User: The target is dTTP/UTP pyrophosphatase from Bordetella bronchiseptica.

Target sequence: MSDATLAADPPRLYLASASPRRRELLLQIGLTHTVLRVPAPPGEDEPQHPGEAACDYVRRTARDKAERGQAWLHSQQLPDLPLLAADTTVIVDGIVLGKPADRADALRMLAALSGREHEVHTAVALCHQGRLREDVSITRVRMRALEQAELQRYCDSGEPYGKAGAYGIQGLAGAFVSHIAGSYTGVMGLPLYETAALLRSAGIAVP

Starting minibinder: SNQYDGWTKEQMDEKSDELYKRFNEIMDDLMHDPNMSEEEVAAGYAELAEIEEQFKLLEEARRRQ

Co-folded model of the target and the binder:
């Protein structure tokens, strides 16, 4: 959806994420947006604090992105539109699996998920008219046991890149998932039910 | 035809690592560089799509060996 005619619709919100999946998901429910690029050190999301529970971490990260984005908007005197941020974390045995740093890291993460149930937490934060609204989607996902050769082929596909836990449920890794309890769109990176509810609570029309 | 047909596993693995690094560089810019023009942003997403296509070609070439 990069047609200039489609891009002529005015944006209804800022998205503080470059994730193609989050952009696509917003468009699926009619939410035209502008990606807000907020300065930060390269490659850095806030690290998990010592002893911080994974669920607290994902909520804090989404909130911090939204607050930094709002401060950036203000400093640049940009139009006052709603600002949406999200953060996705894969959790297995209480350990956070972020986005893989390289192919070896992707293999390590997938080996940790193989044959087990894990949780995917996606927190969403909405800043609008000086008010912060938050929610989190928690989904349990079970993967079948995966042979080393399967893991290697999956990493060779390129699908792990940019994804928490080194997998994307909508793609090839869908063949690894035997059960899901929760939000499919939450696992993809933006829980549409929770996002729409936050937007409605802020008086923003959603289909 | 696939440009990677006939490559060794080593050559294909090295290319995969190169593409992975480039993917991360583009994503970081798209996340955090407020000075990108709309044209540069569009070019960034187009390059991400090309990288995904290159991974498909690499996967096909590996299977043929």

All structures and binding effects here are computed predictions, not measurements. What does F23L/M31I/R62H do to the binder?

Model: It probably scores below the start, which remains the current lead. Originally, binder Phe23 rests on target Tyr161, Met31 on target Ser17 and Ala18, and Arg62 forms a salt bridge with target Asp156. The mutant cannot be placed reliably, so its contacts offer no explanation.

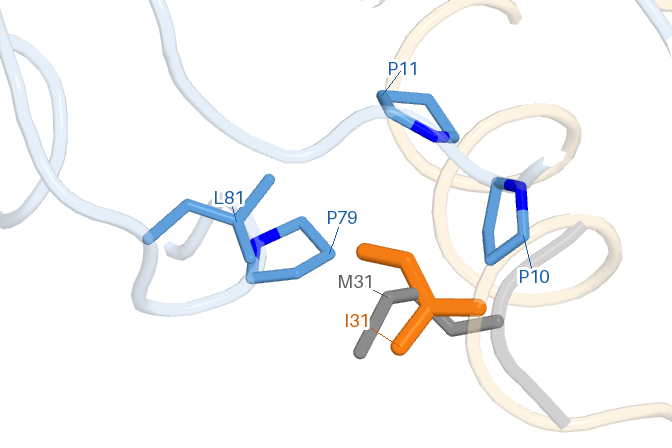
M31I near target Pro10, Pro11, Pro79 and Leu81, with the old binder overlaid on the new pose (old side chain gray, new orange, target blue). Throughout, dashed lines are the polar contacts of just the one model drawn; the text counts only contacts that most of the models share.

User: What about D17E/L30D?

Model: Predicted binding is weaker, and the lead stays. Binder Asp17 grazes target Arg103, and Leu30 grazes target Ala18, Val35 and Arg37. The new pose is uncertain, but a charge may suit that partly nonpolar patch less than leucine does.

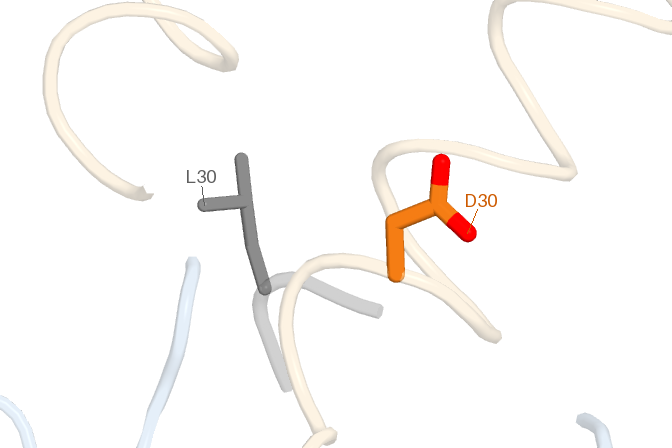
L30D, with the old binder overlaid on the new pose and no target residue near enough to draw.

User: And D28Q/F55Y?

Model: This step scores far below the lead. Binder Asp28 only skims the target, whereas Phe55 lies against target Ser157, Gly158 and Tyr161. An added hydroxyl may fit poorly there, though there is no dependable mutant pose to check.

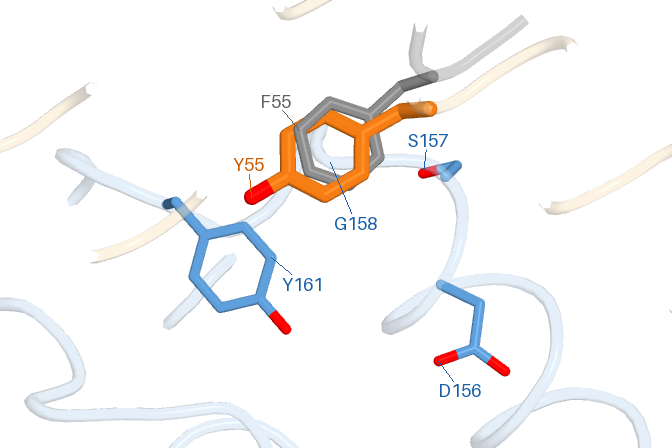
F55Y beside target Asp156, Ser157, Gly158 and Tyr161.

User: How does D33Q/P34M/E59N fare?

Model: It scores about level and is not kept. Binder Gln33 gains a backbone hydrogen bond to target Arg37, Met34 adds that arginine to proline's contacts, and Asn59 still meets target Ser157. Binder Tyr45 loses its bond to target Arg23, perhaps offsetting the gains.

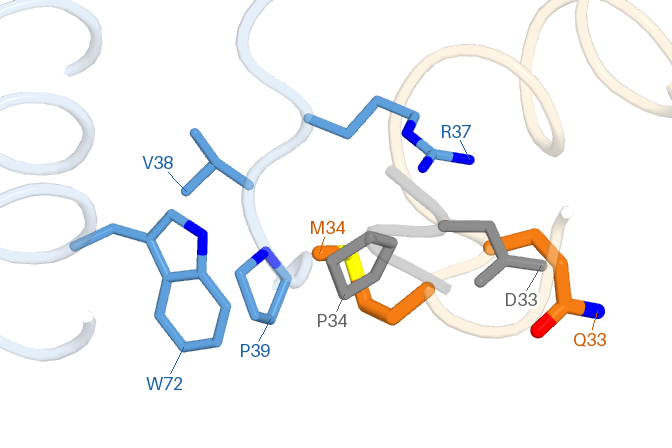
P34M/D33Q with target Arg37, Val38, Pro39 and Trp72.

User: What happens with D13N/M31E?

Model: Predicted binding is far stronger, making this the current lead. Binder Asn13 gives up a salt bridge to target Arg103 but removes a negative charge near target Asp156. Where methionine only packed, binder Glu31 hydrogen-bonds to the backbone of target Ala18 and pairs main chains with target Val38. Either mutation could be responsible.

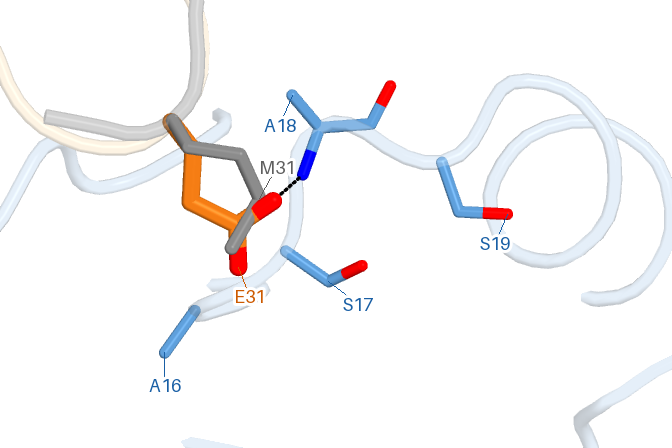
M31E beside target Ala16, Ser17, Ala18 and Ser19.

User: From there, N13E/H32L/P34Q?

Model: That is predicted to be very harmful. Binder Glu13 bridges to target Arg103 but again puts like charge near target Asp156. Binder Leu32 loses histidine's hydrogen bond to target Val38, and binder Glu31 loses its own. Binder Gln34 bonds to the backbone of target Arg37, apparently too little compensation.

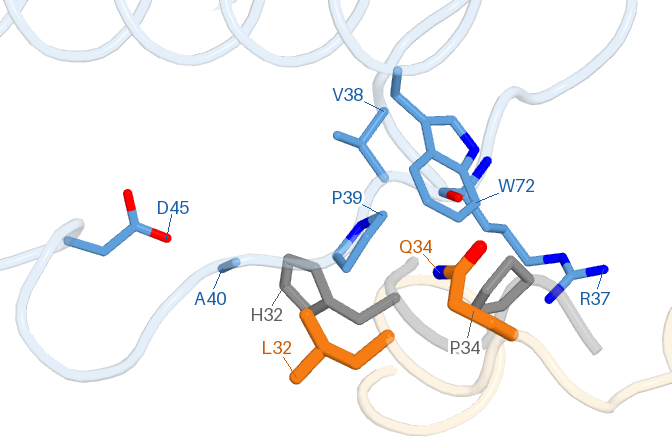
P34Q/H32L with target Arg37 through Ala40 and Trp72.

User: And Y20I/M27A/M36W?

Model: It scores above the lead and replaces it. Binder Ile20 keeps tyrosine's contacts with target Asp102, Arg103 and Tyr161, Ala27 lets go of target Ala18, and position 36 makes no steady contact either way. The smaller isoleucine may fit more easily, but the contacts do not explain the gain.

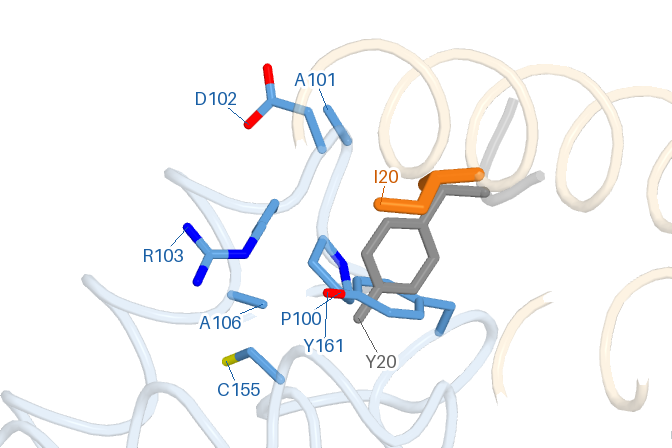
Y20I among target Asp102, Arg103 and Tyr161.

User: What does N13D/D17E/I20Y do?

Model: The design becomes far less likely to bind, by the model. Binder Asp13 loses asparagine's contact with target Arg103, and Glu17 loses aspartate's hydrogen bond to that residue's backbone. Binder Tyr20 bonds to the backbone of target Cys155 but leaves target Asp102, suggesting a looser hold on this patch.

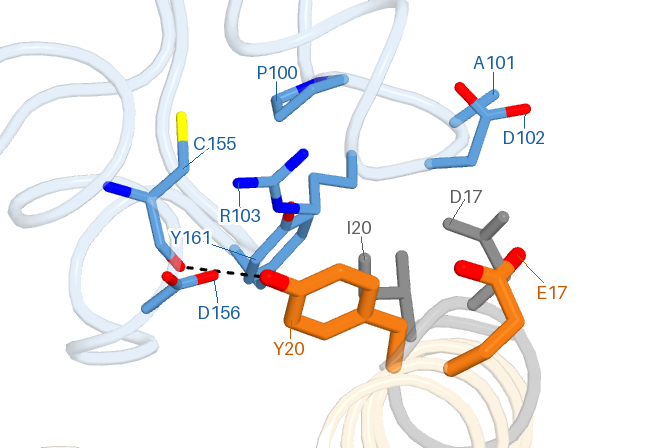
I20Y/D17E near target Asp102, Arg103, Cys155 and Tyr161.

User: How about S16D/F23L/E59Y?

Model: It is predicted to be slightly helpful, and all three carry forward. Binder Asp16 forms a salt bridge with target Arg103, which serine hardly reached, though it also nears the negative target Asp156. Binder Leu23 keeps target Tyr161 but loses Gly162, while binder Tyr59 adds contact with target Asp156. Binder Tyr45 loses its bond to target Ala18, possibly limiting the gain.

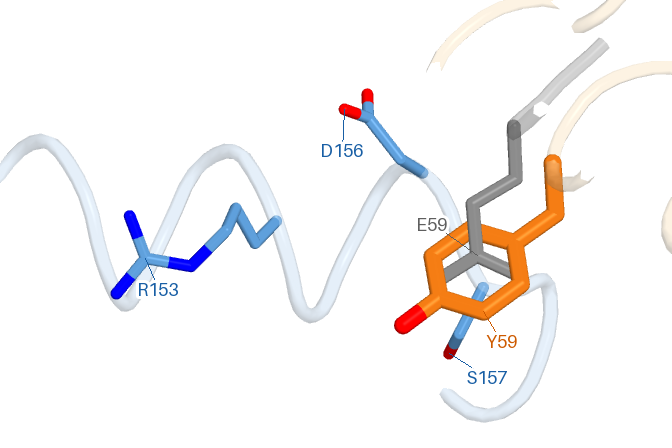
E59Y beside target Arg153, Asp156 and Ser157.

User: And D17Y/D29H?

Model: Predicted binding is far weaker. Binder Tyr17 still touches target Asp102 but lacks aspartate's bond to the target Arg103 backbone, and binder Asn13 and Ile20 also lose that arginine. Binder position 29 gains only a glancing contact with target Arg37, so the losses at Arg103 are the likelier cause.

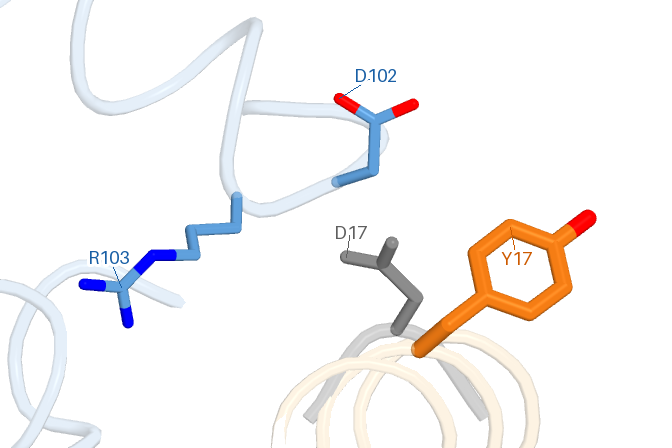
D17Y with target Asp102 and Arg103.

User: What about D16V/L23F/A27E?

Model: This step scores below the lead. Binder Val16 trades the salt bridge with target Arg103 for simple packing, and Phe23 shifts from target Tyr161 to Gly162. Binder Glu27 gains a salt bridge to target Lys99, which seemingly cannot make up the difference.

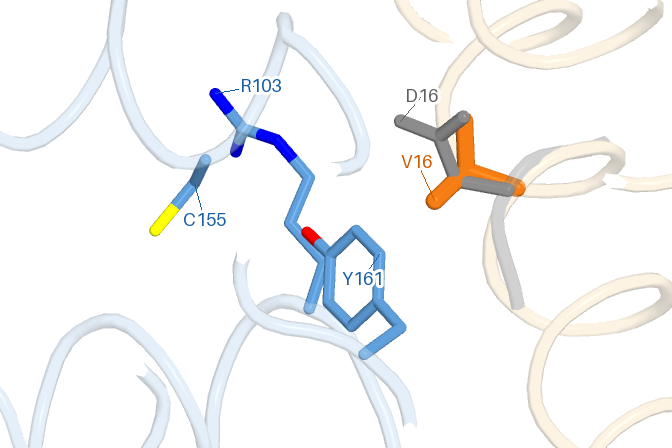
D16V near target Arg103, Cys155 and Tyr161.

User: And D33Q/W36D/F55L?

Model: It is predicted to be very harmful. In the lead, binder Asp33 and Trp36 make backbone hydrogen bonds to target Arg37, and Phe55 covers target Gly158 and Tyr161. The mutant has no trustworthy pose. Since D33Q appeared in a harmless step, suspicion falls more on the other two.

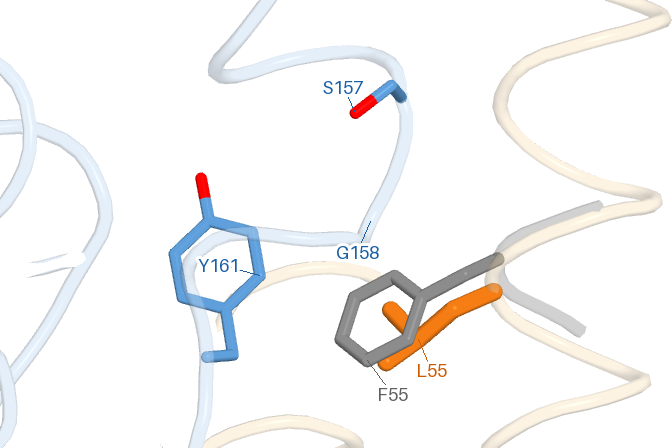
F55L beside target Ser157, Gly158 and Tyr161.

User: How does E31D/D33N/Y59E compare?

Model: Predicted binding is stronger, giving a new lead. Binder Asp31 keeps the main-chain pairing with target Val38 and recovers a bond to the target Ala18 backbone that Glu31 had lost, so the shorter acid may sit better. Binder Asn33 loses a backbone bond to target Arg37, and the restored Glu59 touches the same residues as tyrosine.

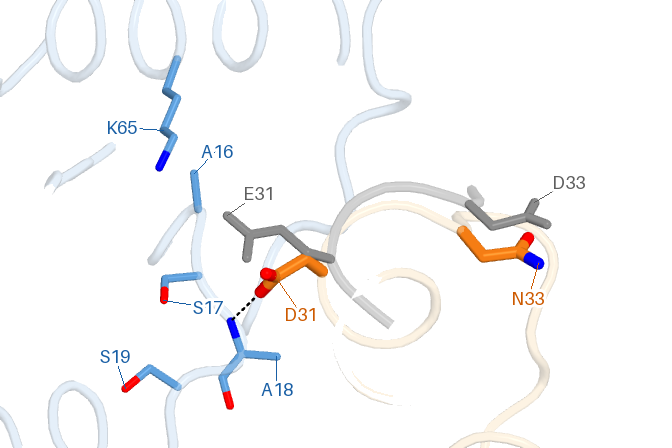
E31D/D33N with target Ala16 through Ser19 and Lys65.

User: What does I20Y/D31E/N33D give?

Model: It scores far below the lead. It replaces binder Ile20, which nestles against target Asp102, Arg103 and Tyr161, along with the hydrogen-bonding Asp31 and lightly engaged Asn33. All three incoming residues appeared in earlier leads, and with the new pose uncertain, the size of the drop is unexplained.

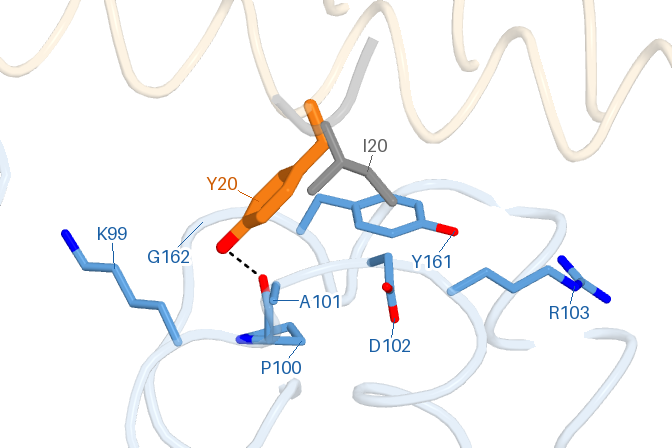
I20Y near target Lys99 through Arg103, Tyr161 and Gly162.

User: And D16E/I20Y/Y45E?

Model: By the model, this is far less likely to bind. Binder Glu16 keeps the salt bridge to target Arg103, and Tyr20 gains bonds to the backbones of target Pro100 and Gly162. However, binder positions 13 and 20 lose target Arg103, and Glu45 lacks tyrosine's bond to target Ala18. New hydrogen bonds need not outweigh those displaced.

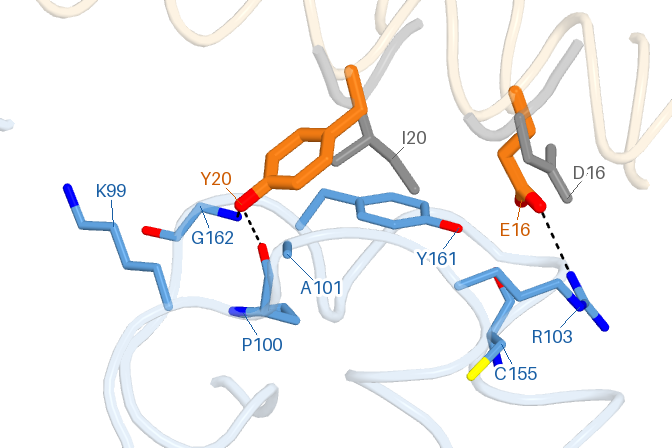
I20Y/D16E among target Pro100, Arg103, Tyr161 and Gly162.

User: What about N13D/N24Q/D31E?

Model: Predicted binding is essentially unchanged, so the lead stays. Binder Asp13 turns a hydrogen bond with target Arg103 into a salt bridge, and Gln24 preserves a bond to the target Pro100 backbone. Binder Glu31 exchanges target Ala18 for a salt bridge with target Lys65. These look like even trades.

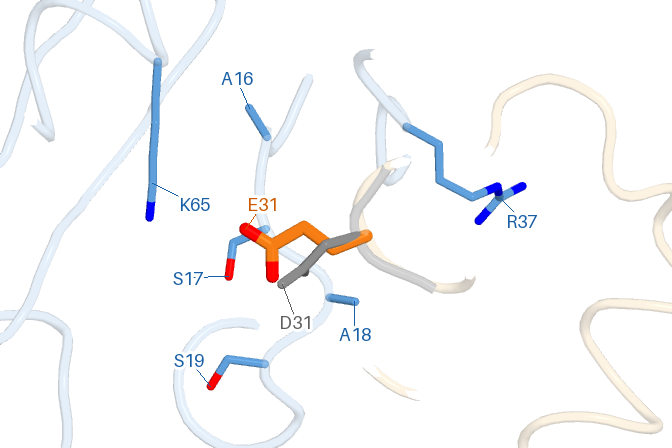
D31E beside target Ser17, Ala18, Arg37 and Lys65.

User: And P34D/V41I?

Model: The pair is predicted to be harmless, but brings no gain and is dropped. Binder position 34 still meets target Pro39 and Trp72, and position 41 still meets target Arg37, suggesting some tolerance at both.

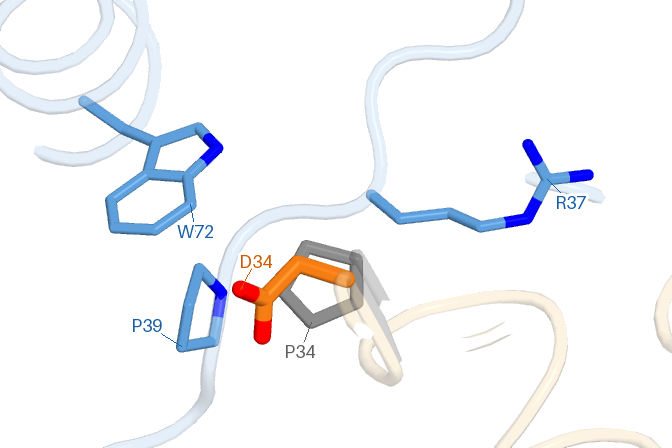
P34D with target Arg37, Pro39 and Trp72.

User: How does D17A/L23I/L30W fare?

Model: It scores far below the lead. Binder Trp30 adds packing around target Ala18 and Arg37, and Ile23 retains target Tyr161. But binder Ala17 loses aspartate's contacts, and binder Asn13 and Asp16 both release target Arg103, which plausibly outweighs the added packing.

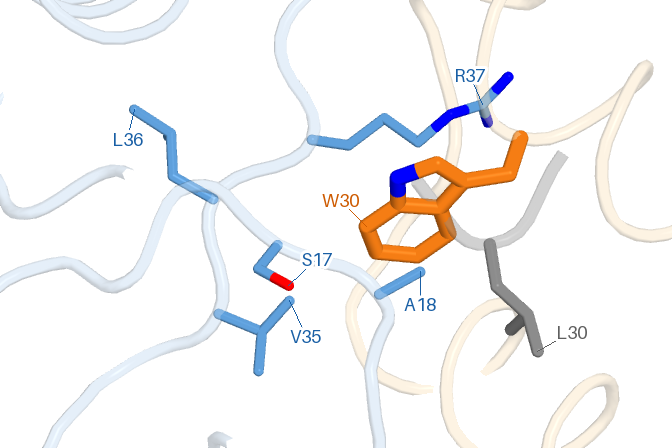
L30W among target Ser17, Ala18, Val35, Leu36 and Arg37.

User: Which design is best overall?

Model: The lead from the E31D/D33N/Y59E step, with a confidently modelled interface and far stronger predicted binding than the start. Altogether it carries D13N/S16D/Y20I/F23L/M27A/M31D/D33N/M36W.

Its sequence: SNQYDGWTKEQMNEKDDELIKRLNEIADDLDHNPNWSEEEVAAGYAELAEIEEQFKLLEEARRRQ

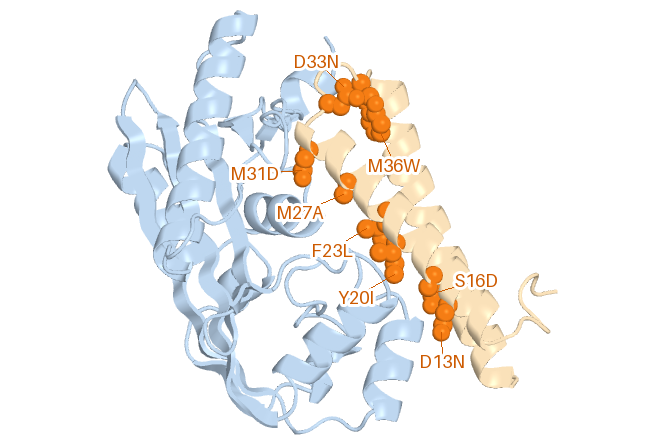
The whole complex, with the target pale blue, the binder pale orange and side chains that differ from the start as orange spheres.

User: What does this target want from a binder?

Model: The predictions favor holding three patches, though mutations always came in groups, so individual preferences are inferences.

Around target Arg103, they favor short polar side chains: binder Asn13 for hydrogen bonding, Asp16 for a salt bridge and Asp17 to reach the backbone. Around target Tyr161, they favor nonpolar packing from binder Ile20, Leu23 and Phe55, with binder Arg62 pairing with target Asp156 nearby. At the backbones of target Ala18 and Val38, they favor hydrogen-bonding partners: binder His32, Tyr45 and an acid at 31, with aspartate in the best design.

Binder positions 34, 41 and 59 appear more forgiving. The predictions argue against replacing binder Asp17, Leu30 or Phe55, returning to tyrosine at 20, or gaining new contacts at the expense of the network around target Arg103.